Designing a nanobody against a Bradyrhizobium STAS/SEC14 domain-containing protein

Target sequence: MIEVDADLEEGIVTARFRGAVTNREFIDLATTIANFGSVDRVLVYLDWVGIDRWAFSVPTAGGVNEWRRARKMIARAALVHQPRLNRQAAWLAAFLRKEGVKVRSWRPQNADAAATWLRIV

Starting nanobody: QVQLQESGGGTVQPGGSLKLSCSAAPEFLSRFLSMGWFRQAPGQEREFVAGINLYADSTYYADSVKGRFTISRDNAMNAVYLQMNSVKAEDTAVYYCAATRRLYLVNPGEPKAYWGQGTQVTVSS

Backbone model:
């Protein structure tokens, strides 16, 4: 499950991953971000602390295309995760950085610092 | 102040149809990602009925209404609709429109959701 809270006045999207995460949820998050056409690039807080597993093995070509669209709408991303997800976090960070997204990974105990860093202009 | 306005409630016979509408000012709706319908029958907890993500245009339904109810929207009218077909006695409830900054609106206890006043739907012979 992905719990999303968007503050479009501040330009901040918070996404908390919990339990099993479905392909539909992951793609809908991308499509939602990609379709913020009237908003400047957003700040994204990705919280992976609560994720147990991905309920899909491989992203579809359509899903990858939606995430390519979404990353063009992201200025900065904070990614909070346990060490067991280091490889997945590194992959996502590299993917986002190809479009110039400023990405930093954070340990869960540093979540407050991540939130502060995300908002620094 | 009421920022979500529901309409279309009333009495309908079993097997009949009814269309609910929820509207708001465009500047109010621009703050939200998802809208939906919930219902509450007497002595019951509020339950999810149907929702739509306003940016992905994706729809989702409670199992109890799949195939009978359809959620839709009209961008030009800044409105969300619930088409209720093949209604049953158990569909009798107060129907609430809601909006959220979340990707999906499925939790009736959502603390950040904005709620309408509700409209009564009564299914009776």
């Amino acid at each position: 499950m992905i719990e999303v809270d968007a503050d479009l006045e501040e330009g901040i999207v918070t996404a908390r991953f919990r339990g099993a995460v479905t392909n539909r949820e992951f793609i809908d998050l991308a499509t939602t971000i990609a379709n913020f056409g009237s908003v400047d690039r957003v700040l994204v807080y990705l919280d992976w602390v609560g994720i147990d597993r991905w309920a899909f093995s491989v992203p579809t070509a359509g899903g990858v295309n939606e995430w390519r669209r979404a990353r063009k709408m992201i200025a900065r991303a904070a990614l909070v995760h346990q060490p067991r997800l280091n490889r997945q976090a590194a992959w996502l960070a590299a993917f986002l950085r190809k479009e110039g997204v400023k990405v930093r990974s954070w340990r869960p105990q540093n979540a407050d610092a991540a939130a502060t860093w995300l908002r620094i202009v | 102040q009421v920022q979500l306005q529901e309409s279309g409630g009333g009495t309908v016979q079993p097997g009949g149809s009814l269309k609910l509408s929820c509207s708001a000012a465009p500047e109010f709706l621009s703050r939200f990602l998802s809208m939906g319908w919930f219902r509450q029958a007497p002595g019951q907890e509020r339950e999810f009925v149907a929702g739509i993500n306003l940016y992905a245009d994706s729809t989702y339904y409670a199992d109890s209404v799949k195939g009978r109810f359809t959620i839709s929207r009209d961008n030009a009218m800044n409105a969300v609709y619930l088409q209720m077909n093949s209604v049953k006695a158990e569909d009798t409830a107060v129907y609430y429109c809601a909006a959220t900054r979340r990707l999906y609106l499925v939790n009736p206890g959502e603390p950040k959701a904005y709620w309408g006043q509700g409209t009564q739907v009564t299914v009776s012979s």

The site spans a target strand bearing acidic Glu3 and Asp5, and a helix bearing Asp28, Thr32, Asn35 and Phe36. The nanobody's CDR2 loop meets the helix, while CDR1 and CDR3 reach both elements. Numbering is sequential along each chain, not an antibody scheme.

All structures and outcomes are inferred from computer predictions, not measured. Each mutant is made from the parent, the best design so far.

Problem: A mutant combines leucine 33 to isoleucine in CDR1 with arginine 102 to leucine and leucine 103 to isoleucine in CDR3. Binder Leu33 touches target Ala6, Thr32 and Phe36, Arg102 pairs with target Glu3, and Leu103 meets target Val4, Asp28 and Thr32. Could these edits tighten the predicted hold?

Solution: Yes, the modelled hold is tighter, and this becomes the parent. Ile33 contacts target Val4 and Thr32, and Leu102 covers target Met1 and Glu3. Ile103 adds target Ile2 and Leu29, shifting its backbone hydrogen bond from Val4 to Ile2. Better nonpolar packing may help, but the edits' effects are not separated here.

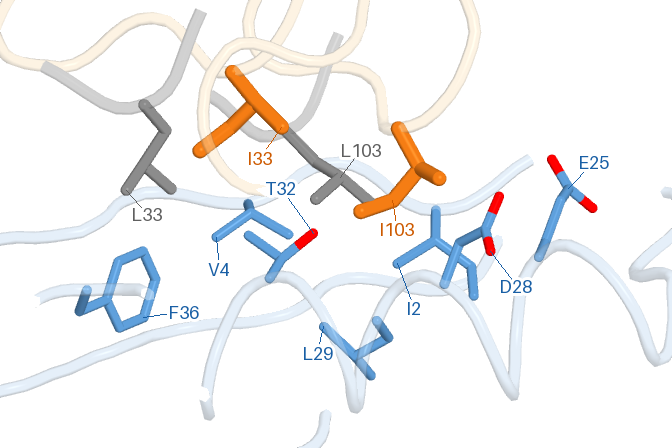
Leucines 33 and 103 to isoleucine near target Ile2, Val4 and Thr32, with old side chains gray, new ones orange and target residues blue. Only one of the repeated predictions is pictured each time, with dashes for its possible hydrogen bonds; the text counts only contacts that most of the models share.

Problem: Binder Arg101 in CDR3 pairs backbones with target Val4 and forms a salt bridge with Asp5. How does arginine 101 to lysine stack up against the parent?

Solution: It is ahead on predicted binding and is carried forward. Lys101 keeps the same interactions, so contacts do not explain the gain.

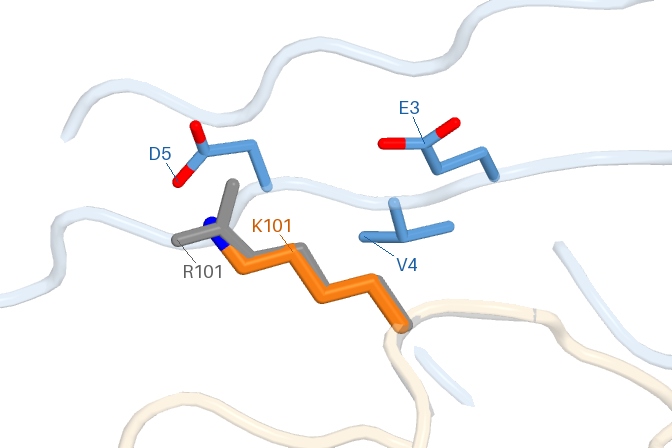
Arginine 101 to lysine beside target Glu3, Val4 and Asp5.

Problem: Binder Ile33 touches target Val4 and Thr32, Asn53 in CDR2 hydrogen-bonds to target Thr32, and Lys101 engages target Val4 and Asp5. Are isoleucine 33 to phenylalanine, asparagine 53 to glutamate and lysine 101 to leucine tolerated together?

Solution: No, predicted affinity falls sharply, and no reliable pose emerges. Crowding near target Thr32 or losing the charge facing Asp5 could be responsible.

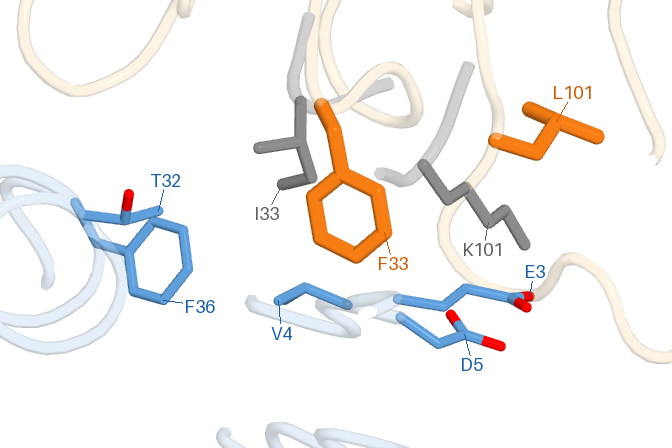
Isoleucine 33 to phenylalanine and lysine 101 to leucine, overlaid on the parent's pose near target Val4, Asp5 and Thr32.

Problem: Binder Ile103 pairs backbones with target Ile2 and nestles among Ile2, Val4, Asp28 and Leu29. Could isoleucine 103 to leucine tighten the modelled hold?

Solution: No, the predicted hold is looser. Leu103 keeps those contacts and adds target Glu25, but binder Ile33 and Asn53 lose target Thr32. Isoleucine's branching near the backbone may seat the other loops better.

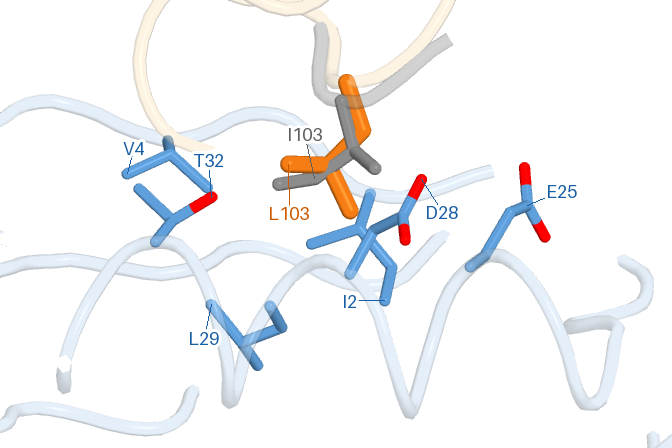
Isoleucine 103 to leucine among target Ile2, Val4, Glu25 and Leu29.

Problem: Binder Tyr55 in CDR2 rests against target Thr32, Asn35 and Phe36, with a backbone hydrogen bond to Asn35. How does tyrosine 55 to phenylalanine compare with the parent?

Solution: It falls far behind on predicted binding. Phe55 keeps the backbone bond but loses packing against target Asn35, and binder Ile33 leaves target Thr32. The hydroxyl may help position the ring, though these small shifts hardly explain so large a loss.

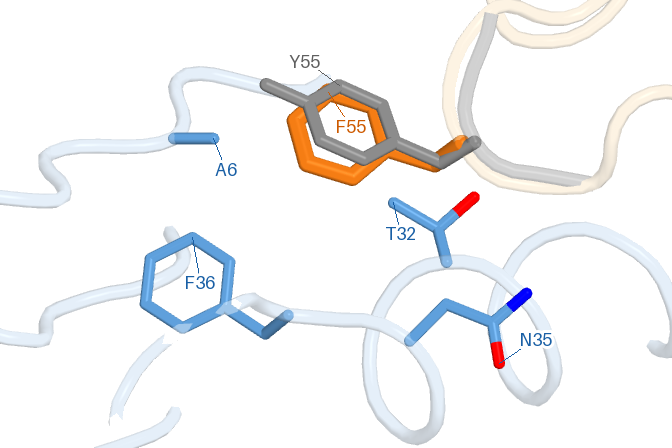
Tyrosine 55 to phenylalanine against target Thr32, Asn35 and Phe36.

Problem: Binder Tyr104 in CDR3 only grazes target Glu25 and Asp28. Is tyrosine 104 to lysine tolerated without loss of predicted affinity?

Solution: Yes, computed affinity even improves, making this the parent. Lys104 merely brushes target Glu25, but binder Ile33 gains target Phe36, and binder Glu110 forms a salt bridge with target Arg18. A positive charge plausibly suits this acidic stretch of helix.

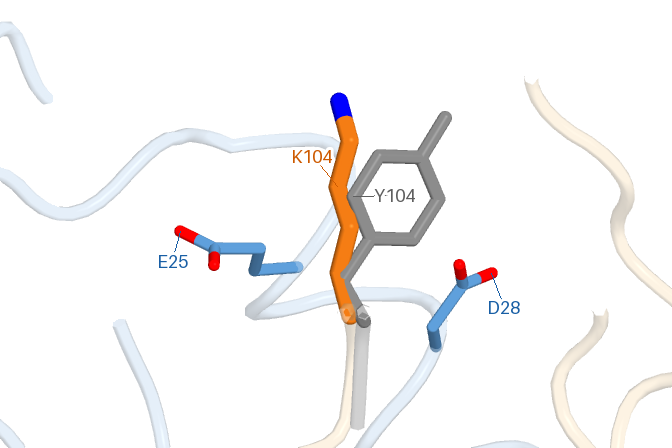
Tyrosine 104 to lysine near target Glu25 and Asp28.

Problem: Binder Pro111 in CDR3 has no lasting target contact. Could proline 111 to aspartate tighten the predicted hold?

Solution: No, the modelled hold stays similar, and the parent stands. Asp111 also finds no partner. The bridge from binder Glu110 to target Arg18 disappears, suggesting it is dispensable.

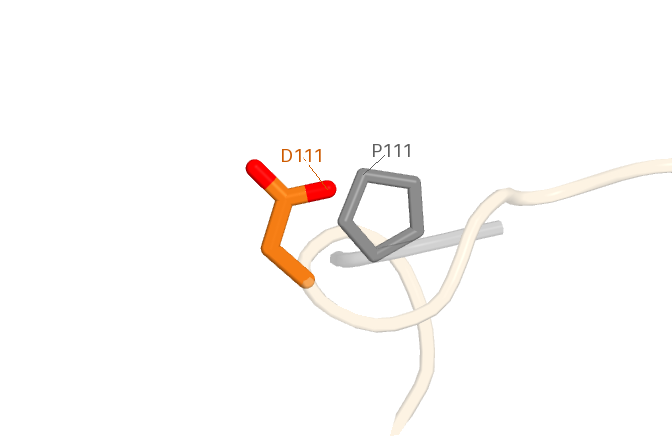
Proline 111 to aspartate, with no target residue close enough to draw.

Problem: Binder Tyr55 lays its ring on target Thr32, Asn35 and Phe36. How does tyrosine 55 to serine stack up?

Solution: It trails the parent badly on predicted binding, and its placement is uncertain. Serine is probably too small to cover this surface.

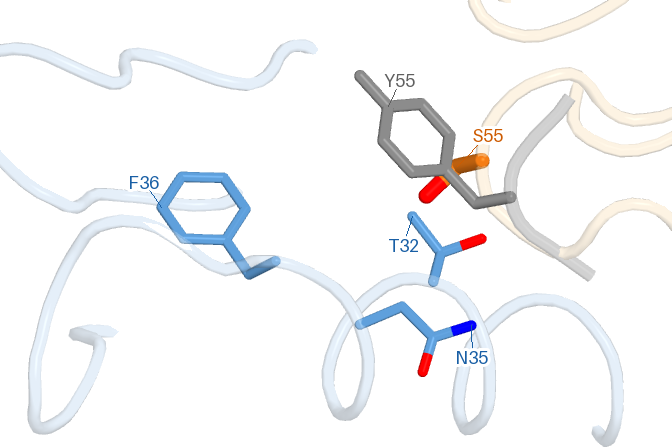
Tyrosine 55 to serine near target Thr32, Asn35 and Phe36.

Problem: In CDR2, Tyr55 covers target Thr32, Asn35 and Phe36, Ala56 touches target Thr31, and Ser58 hydrogen-bonds to target Asp28. Does the binder tolerate tyrosine 55 to aspartate, alanine 56 to methionine and serine 58 to isoleucine together?

Solution: No, much of the predicted affinity is lost, with no dependable pose. Removing the ring might suffice, judging from serine at 55, but the other edits could contribute.

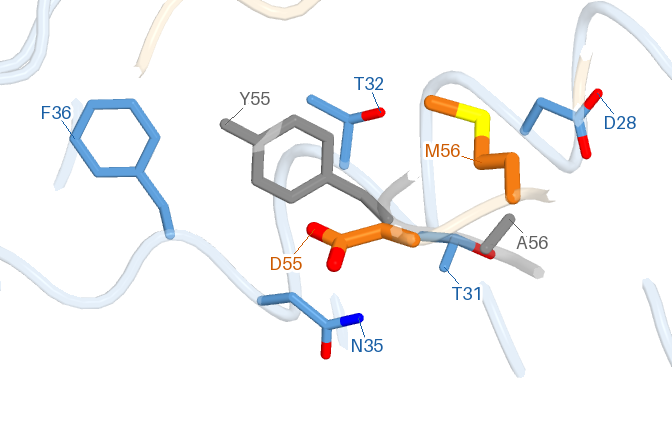
Tyrosine 55 to aspartate and alanine 56 to methionine near target Thr31, Thr32 and Phe36.

Problem: Binder Asn53 hydrogen-bonds to target Thr32. Could asparagine 53 to serine give a tighter predicted hold?

Solution: No, the computed hold loosens. Ser53 scarcely reaches target Thr32, which also loses binder Ile33 and Ile103. Serine seems too short, and new CDR2 contacts with target Arg24 and Asp28 apparently cannot compensate.

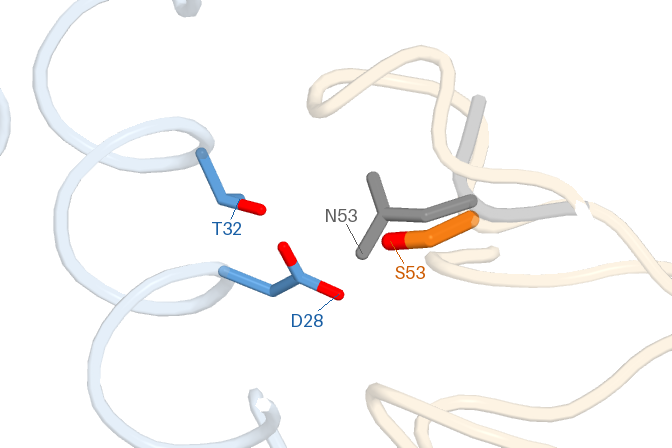
Asparagine 53 to serine beside target Asp28 and Thr32.

Problem: Binder Tyr55 meets target Thr32, Asn35 and Phe36, Thr59 in CDR2 skims target Arg24, and Leu102 covers target Met1 and Glu3. How does combining tyrosine 55 to tryptophan, threonine 59 to glutamine and leucine 102 to lysine compare with the parent?

Solution: It lands far behind on predicted binding, without a trustworthy pose. Tryptophan may be too bulky or lysine too polar, but neither is tested alone.

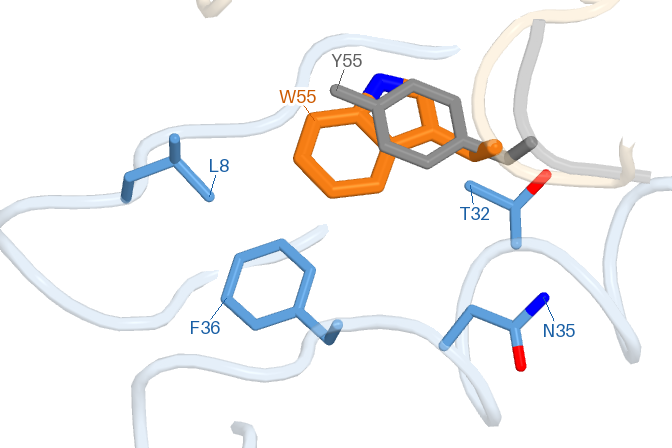
Tyrosine 55 to tryptophan near target Leu8, Thr32, Asn35 and Phe36.

Problem: Binder Arg31 in CDR1 makes no consistent target contact. Is arginine 31 to serine tolerated?

Solution: Yes, predicted affinity is about unchanged, and the parent stays. Ser31 is likewise unengaged, which probably explains the indifference.

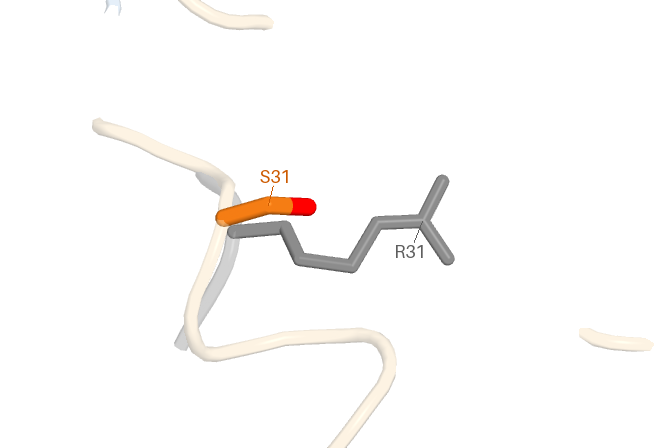
Arginine 31 to serine, with no target residue near enough to show.

Problem: In CDR3, Leu102 touches target Met1 and Glu3, while Glu110 and Lys112 form salt bridges with target Arg18 and Glu3, respectively. Could leucine 102 to valine, glutamate 110 to asparagine and lysine 112 to leucine together tighten the predicted hold?

Solution: No, the modelled hold is far looser. Val102 and Leu112 touch target Glu3, but the Met1 contact and the salt bridges vanish. Shorter reach and lost charge pairing may both matter.

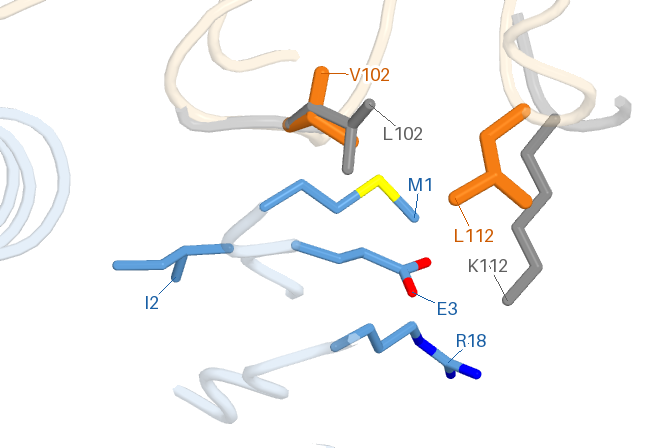
Leucine 102 to valine and lysine 112 to leucine near target Met1, Glu3 and Arg18.

Problem: Binder Asn53 shares a hydrogen bond with target Thr32. How does asparagine 53 to histidine compare with the parent?

Solution: It is far behind on predicted binding, with no settled pose. The ring may not fit where the amide does.

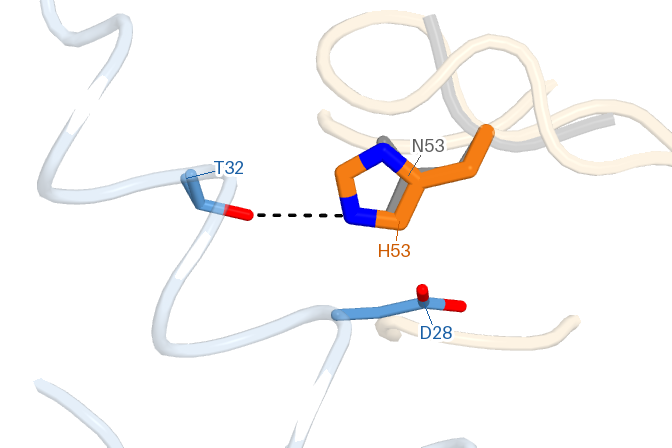
Asparagine 53 to histidine near target Asp28 and Thr32.

Problem: Binder Leu102 lies against target Met1 and Glu3. Is leucine 102 to arginine, a return to the starting residue, tolerated?

Solution: No, predicted affinity drops steeply. Arg102 only grazes target Val4, and the binder loses its salt bridges to target Glu3 and Arg18, plus Ile33's contact with target Phe36. Despite the nearby acid, this position seems to favor a nonpolar side chain long enough to reach target Met1.

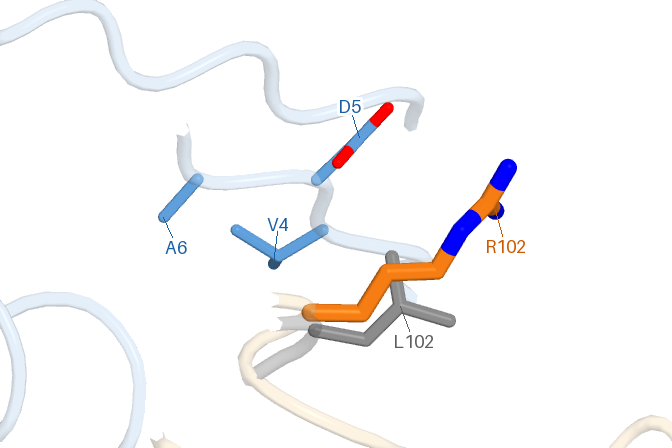
Leucine 102 to arginine near target Val4, Asp5 and Ala6, with the parent overlaid on the new pose.

Problem: Binder Ser30 in CDR1 has no stable target partner. Could serine 30 to arginine tighten the predicted hold?

Solution: No, the modelled hold stays similar, presumably because Arg30 also finds no partner. The parent is kept.

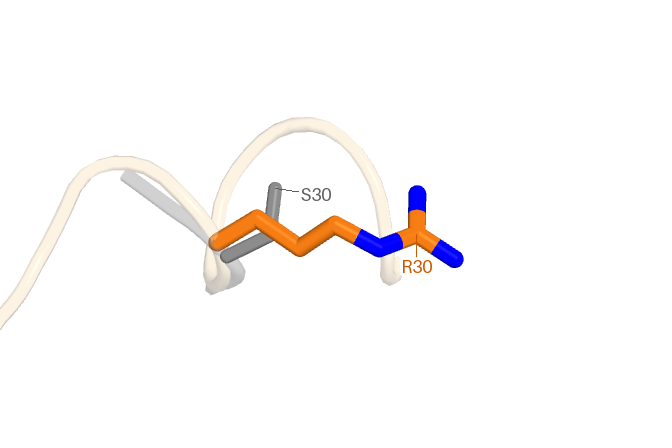
Serine 30 to arginine, with no target residue close enough to draw.

The best design carries Ile33, Lys101, Leu102, Ile103 and Lys104, and is predicted to bind far better than the start.

Final nanobody: QVQLQESGGGTVQPGGSLKLSCSAAPEFLSRFISMGWFRQAPGQEREFVAGINLYADSTYYADSVKGRFTISRDNAMNAVYLQMNSVKAEDTAVYYCAATKLIKLVNPGEPKAYWGQGTQVTVSS

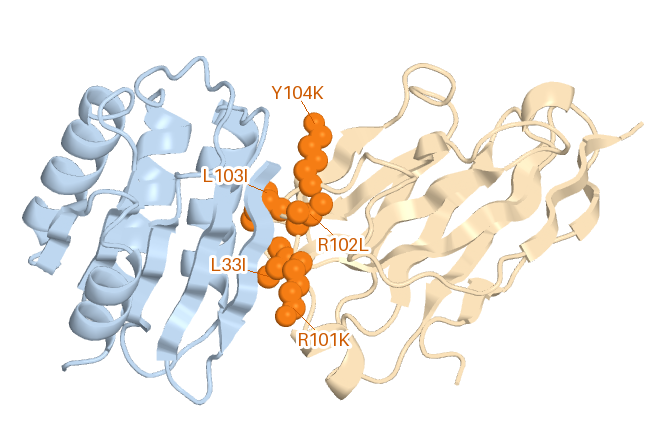
The final complex, with the target pale blue, the binder pale orange and changed side chains as orange spheres.

Along the target strand, the predictions favor CDR3 backbone pairing, with lysine at binder position 101 facing target Asp5, leucine at 102 against target Met1, and isoleucine at 103 between strand and helix. On the helix, they favor binder Tyr55, hydroxyl included, Asn53's amide at target Thr32, and positive Lys104 near target Glu25. Binder Ile33 and Lys112 add contacts, though neither is tested alone. The predictions argue against replacing Tyr55, resizing Asn53 or putting arginine at 102, while the edits tried at binder positions 30, 31 and 111 make little difference.